# Tuning a minibinder against a ribosomal protein acetyltransferase

The surface this binder covers is a mix of strands, loops and helix edges, with charged side chains set among greasy and aromatic ones. It belongs to a [ribosomal protein bS18]-alanine N-acetyltransferase from an unclassified Elusimicrobiota bacterium.

Target sequence: MNARPARPADLPELLAIERSCPAAPQWSESSLAAGLGSARSRLLVLEDAGRVQGFAALLVVPPEAELTSIVIRPEAQGRGLGRDLLAGAAAEARSSGCSKLSLEVSAANGRALGFYEAAGFKAVGRRPKYYGDGSDAVLMDLGLS

Starting binder, 63 residues: QSRYRRISAKKGKGYFRIAQVYDEDDETYDVIVLRVNEKTGQKRIVADYLVPKDFNLDDIPLD

The predicted pose of the binder on its target:
Amino acid sequence: MNARPARPADLPELLAIERSCPAAPQWSESSLAAGLGSARSRLLVLEDAGRVQGFAALLVVPPEAELTSIVIRPEAQGRGLGRDLLAGAAAEARSSGCSKLSLEVSAANGRALGFYEAAGFKAVGRRPKYYGDGSDAVLMDLGLS
Amino acid sequence: QSRYRRISAKKGKGYFRIAQVYDEDDETYDVIVLRVNEKTGQKRIVADYLVPKDFNLDDIPLD
């Protein structure tokens, strides 16, 4: 299963995913469209059986990239699609000239921490009291050699 | 050396992250504003400005 670049025709499905997943960033249609046109942005979709099942967003600043969002439809979770989408994001960052993919995640979010650790991310730092619930942000990096 | 700085900001009712992207030889740099979902840490780009090197980051509009 391989991720592909998002296209403008994907926008209705991306909006539907955001509505079905309250944890998602809740993109407006105009914000999604702007992301498709930005030189430093990458938006990837994971398509399965003719249907978009999730998306990932990157901020690309070679030699670094940041994973800013990764979302899988609730009903599609638990099927390894998140790992496939994350692998696609890493490949996109690598092909864009990046040697590192970084992210930030709440220290209280054990499930996400485990997901990123299983993908090879390593904790490299912390931002104290970063989130609204008072939790720290854990900074994690994945090498892209 | 690093051309990419990450600055956290809290303005108004939103959480934001400001990313500065610059080369020391440039007269300008990019300021990329991301809105942060405070429950998940997921972010979205909401603005991308090209600004001069002496631009005051406090002047970035965050609504």

The target's strands present the acids E64, E66 and E104, along with L59, V61 and T68. Its loops supply R40, Y130 and Y131, and a helix contributes S31, A34 and G35. The binder meets this surface mainly with four strands.

Every structure here is modeled, and every statement about binding is a prediction drawn from a modeled interface, not a measurement. Each step makes substitutions in the best binder so far, called the template, and is compared with it.

Step 1. K43M/I45F leaves computed binding about level. On the binder's fourth strand, K43 forms salt bridges with target E66 and E104. Methionine gives these up but keeps the backbone hydrogen bond to target T68. Nearby, F45 rests against target A34 and S38, where isoleucine only grazed the surface. A loss and a gain may be canceling, and the starting design remains the template.

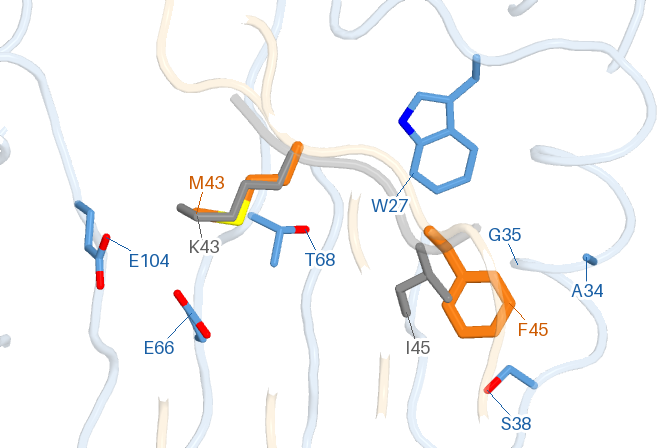
K43M/I45F near target W27, A34, S38, E66, T68 and E104, with old side chains in gray, new ones in orange and target residues in blue. Here and below, any dashes link polar atoms that lie close in one sampled model; some don't hold up in repeat predictions, and the text doesn't count them.

Step 2. R6V/L34I is predicted to bind worse, and is dropped. R6, on the binder's first strand, pairs with target E64 and E66, which valine cannot do. L34, on the third strand, lies against target T68. The variant cannot be placed reliably on the target, so the lost charge is only a plausible cause.

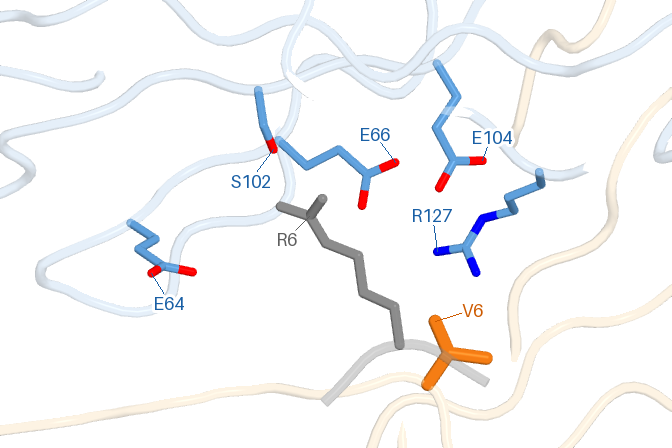
R6V with target E64, E66, S102, E104 and R127.

Step 3. With D30E/E38A/K43L, computed binding goes down. In the template, binder D30 pairs with target R40, binder E38 touches target G132, and K43 holds its two acids. The variant's position is too uncertain to read new contacts. Leucine cannot make K43's salt bridges, but neither could the methionine in step 1, so that loss may not be the whole explanation. The template stays.

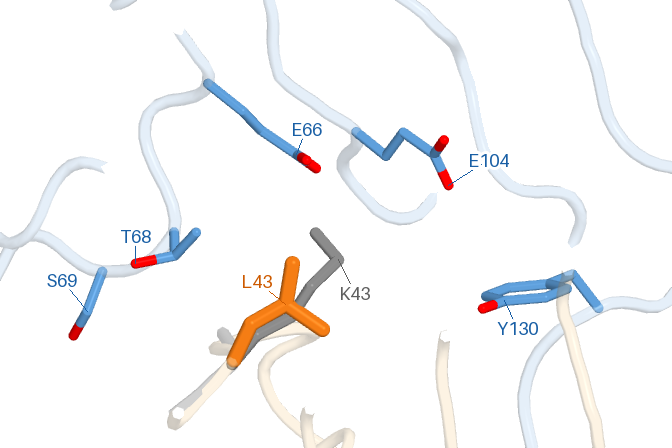
K43L with target E66, T68, S69, E104 and Y130.

Step 4. Y15H/L34V is a poorer predicted binder and is set aside. Both side chains shrink: Y15, on the binder's second strand, had leaned on target Y131, and L34 on target T68. No dependable model of the complex emerges. As in step 2, position 34 receives a side chain that branches near the backbone and may not reach as well, though neither step tests it alone.

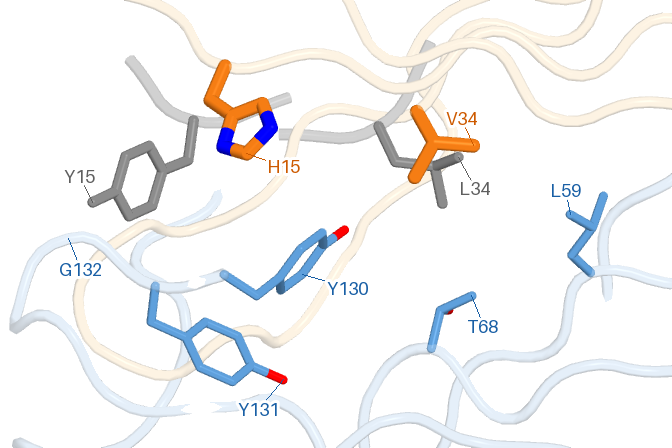
Y15H/L34V with target L59, T68, Y130, Y131 and G132.

Step 5. S8D/G14D/L34F is predicted to boost binding and becomes the template. Binder S8 simply sat against target Y130, whereas aspartate hydrogen-bonds to it and adds a salt bridge with target R127. The larger F34 spans target L59 as well as T68, although binder I32 loses touch with L59. D14 makes no lasting contact. Both the new charge pair and the broader ring could contribute.

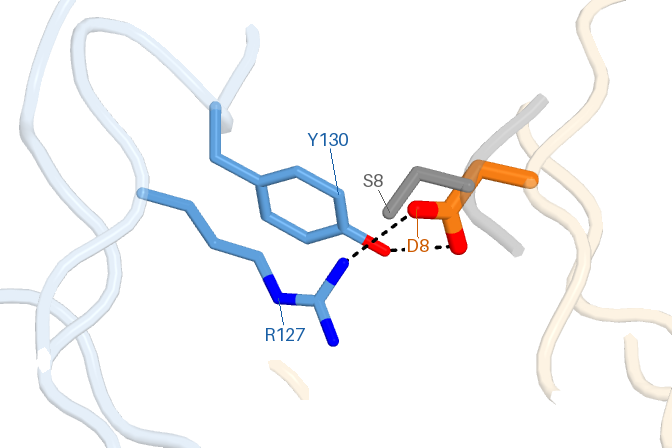
S8D with target R127 and Y130.

Step 6. I7R/V21I makes no real difference to computed binding. Binder position 7 has no stable contact with the target before or after. On the second strand, I21 touches the same target residues as valine, R40 and V61, so its extra carbon seems to add little. Neither substitution is kept.

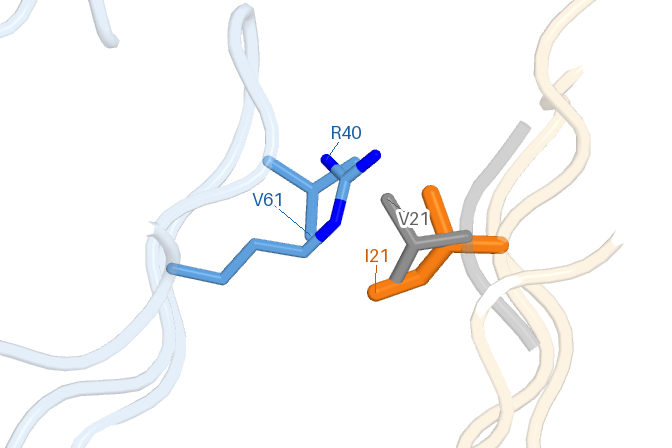
V21I with target R40 and V61.

Step 7. R3M/K43T is expected to be a much weaker binder, so the template stands. Binder R3 lies in a loop against target V61, close to the like charge of target R40. Removing that repulsion might seem helpful, but threonine also removes K43's ability to pair with target E66 and E104. With no trustworthy placement for the variant, the two effects cannot be separated.

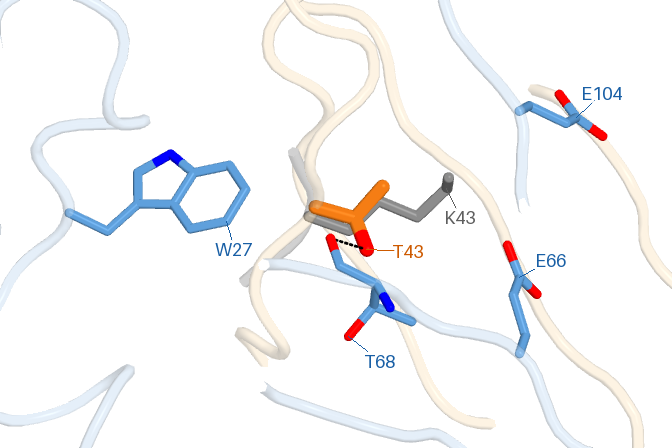
K43T with target W27, E66, T68 and E104.

Step 8. Computed binding goes up with Y15L/I45F, which is carried forward. Binder Y15 now only skims the target, while leucine settles against target Y130. I45 offered a backbone hydrogen bond to target S31. F45 makes one to W27 instead and lays its ring over target A34, G35, S38 and S41, small residues that leave room for a flat side chain. Unlike in step 1, K43 is intact here, which fits the idea of a canceled gain there, though L15 and the changed template may also matter.

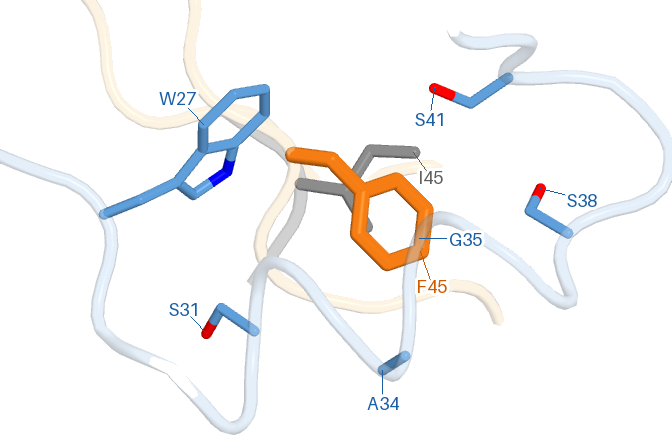
I45F with target W27, S31, A34, G35, S38 and S41.

Step 9. S2L/D23S/V36Y/D48H is predicted to diminish binding and is discarded. The new contacts look attractive: binder L2 reaches target V61, Y36 hydrogen-bonds to target E104 and Y130, and H48 keeps the bond to target S38. Against that, binder E38 lets go of target G132, and two acids near target R40 are gone. The contacts do not clearly explain the decline.

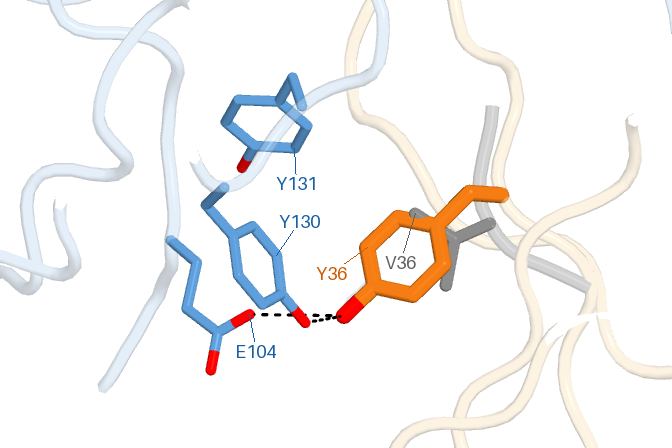
V36Y with target E104, Y130 and Y131.

Step 10. N37W/T40F/G41M/D48F is predicted to bind far worse. Binder N37 had hydrogen-bonded to the backbone of target A24, and D48 to target S38, while binder T40 and G41 sat just at the target's surface. Four bulky, greasy replacements probably crowd these spots and sacrifice the polar bonds, but the complex is too uncertain to confirm it. None is kept.

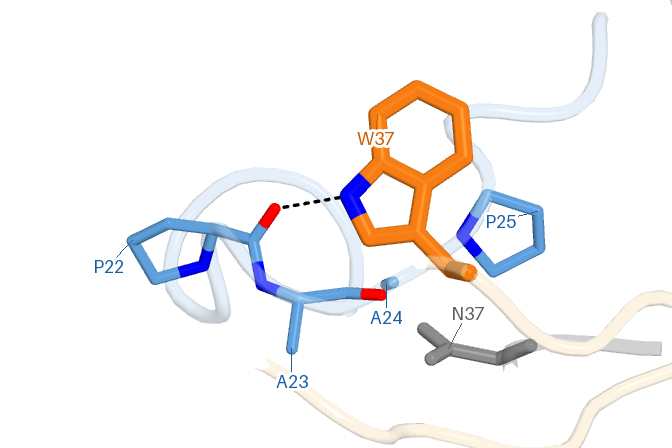
N37W with target P22, A23, A24 and P25.

Step 11. With A19R/D30E/R35L/T40S, computed binding drops sharply, and the template is unchanged. Binder R19 gains a salt bridge with target E66, but binder Y4 and R6 both lose their bonds to that acid, so the newcomer may be displacing them. E30 still pairs with target R40. Binder L35 loses arginine's contact with target P25, and S40 makes no stable contact.

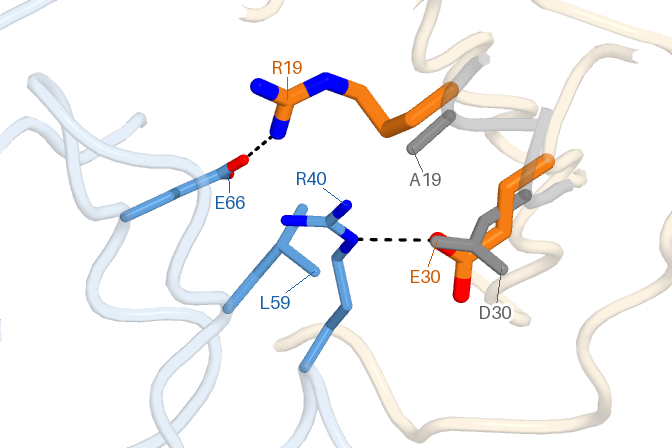
A19R/D30E with target R40, L59 and E66.

Step 12. V21I/R35V is predicted to bind about as well as the template and is not adopted. Binder I21 adds target L59 to its contacts with R40 and V61. On the third strand, V35 touches target P25 just as arginine did, suggesting that this contact needs no positive charge.

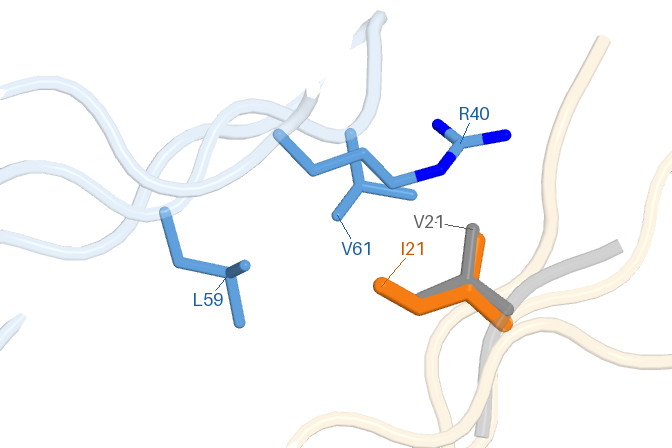
V21I with target R40, L59 and V61.

Step 13. V21I/Y29V/R35V/D48E is a better predicted binder and takes over as the template. Two of its substitutions were neutral together in step 12, which points to Y29V, D48E or their combination with the others. Binder position 29 has no steady contact either way, and E48 bonds to target S38 as aspartate did. Binder V46 gains a backbone hydrogen bond to target S31, so a subtle shift of the fourth strand may help, but the contacts give no firm answer.

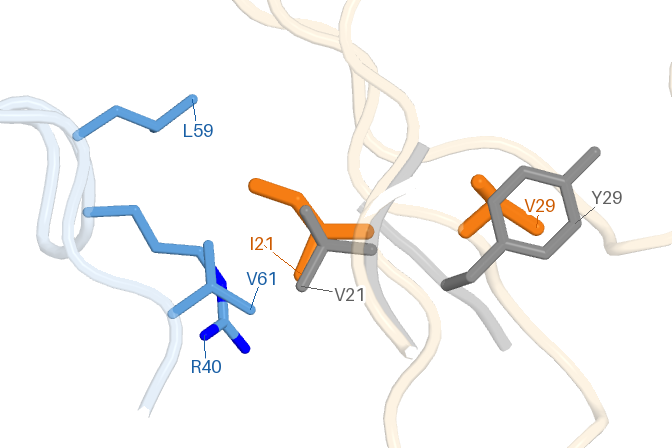
V21I/Y29V with target R40, L59 and V61.

Step 14. R3Q/Y4E/K43E/F45M is a far poorer predicted binder and is rejected. Binder Y4 had covered target L59, V61 and E64 and hydrogen-bonded to E66. Glutamate loses all this and puts a negative charge beside E66. Likewise, binder E43 faces target E104 with a like charge where there had been a salt bridge. Q3 leaves the surface, and M45 covers less of the helix than the ring did. Repulsion from the target's acids is probably part of the cost.

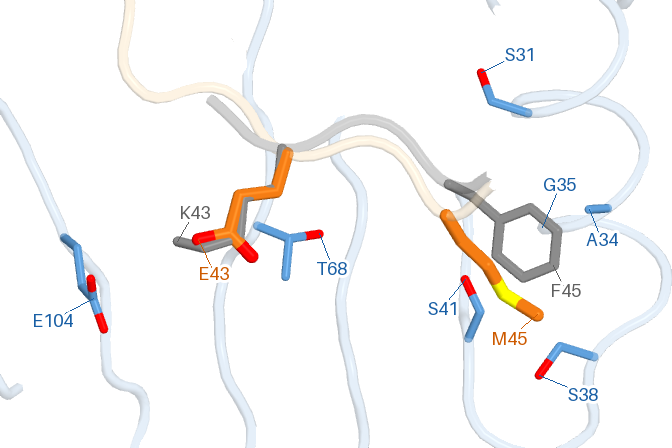
F45M/K43E with target S31, A34, G35, S38, S41, T68 and E104.

Step 15. R6Q/L15I/D30E/E38K is expected to be a weaker binder, leaving the template in place. Binder Q6 loses arginine's salt bridge with target E64, and K38 keeps a backbone link to target G132 but no longer rests on Y131. I15 and E30 preserve their contacts with target Y130 and R40. As in step 2, removing R6 accompanies a decline, though again with other changes.

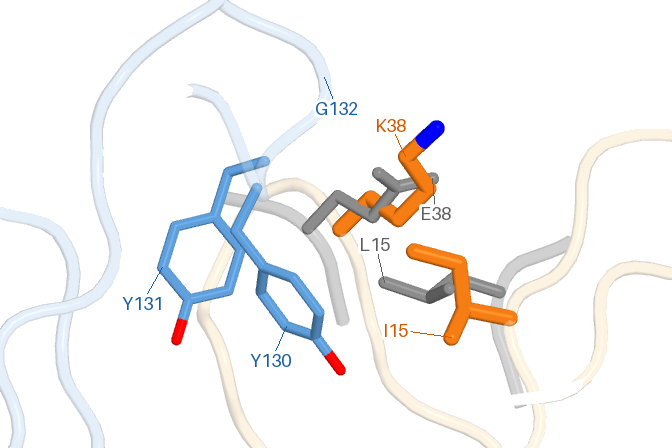
E38K/L15I with target Y130, Y131 and G132.

Step 16. R3H/D8Q/R17K/I21L is predicted to diminish binding greatly and is not kept. Binder H3 loses arginine's contact with target V61 and its bond to the P62 backbone. Q8 and K17 each give up a hydrogen bond to target Y130, although K17 still pairs with target E104. L21 keeps isoleucine's contacts. These mostly mild swaps seem to add up by thinning the hydrogen bond network.

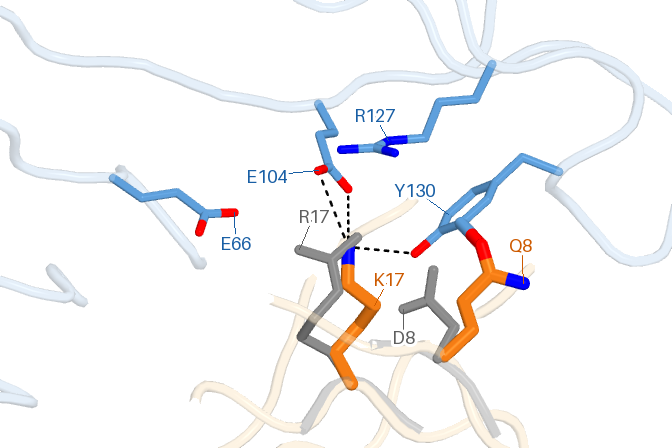
R17K/D8Q with target E66, E104, R127 and Y130.

The best design is the template from step 13, which carries S8D/G14D/Y15L/V21I/Y29V/L34F/R35V/I45F/D48E. It is predicted to bind far better than the starting design, and its interface is modeled with confidence.

Final binder: QSRYRRIDAKKGKDLFRIAQIYDEDDETVDVIVFVVNEKTGQKRFVAEYLVPKDFNLDDIPLD

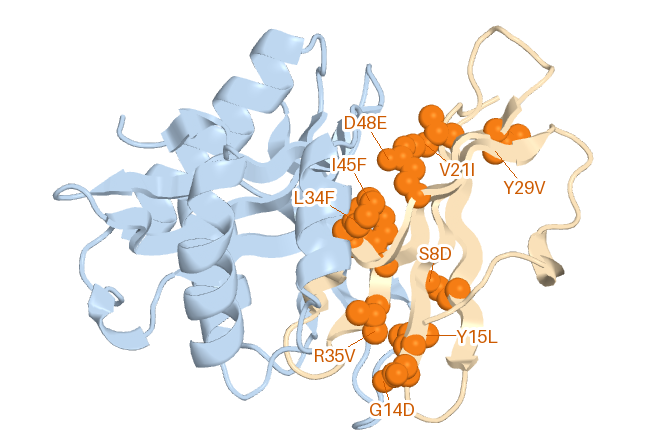
The whole final complex, with the target in pale blue, the binder in pale orange and side chains that differ from the start as orange spheres.

What does this target want? Because substitutions came in groups, the evidence lies in patterns. The predictions favor positive charges at binder positions 6, 17 and 43 facing target E64, E66 and E104, with Y4 bonding to E66 and covering L59 and V61. They favor keeping R3, since every variant that replaces it is predicted to bind far worse. Target Y130 suits an aspartate at binder position 8 and a leucine at 15, while target R40 is met by binder D23 and D30.

The predictions also favor phenylalanine at binder position 34, over target L59 and T68, and at 45, over target A34 and G35. Valine or isoleucine serves at position 21, and an acid at 48 bonds to target S38. They disfavor acids at binder positions 4 and 43, heavy bulk around 37 to 41, and new contacts that come at the expense of established ones.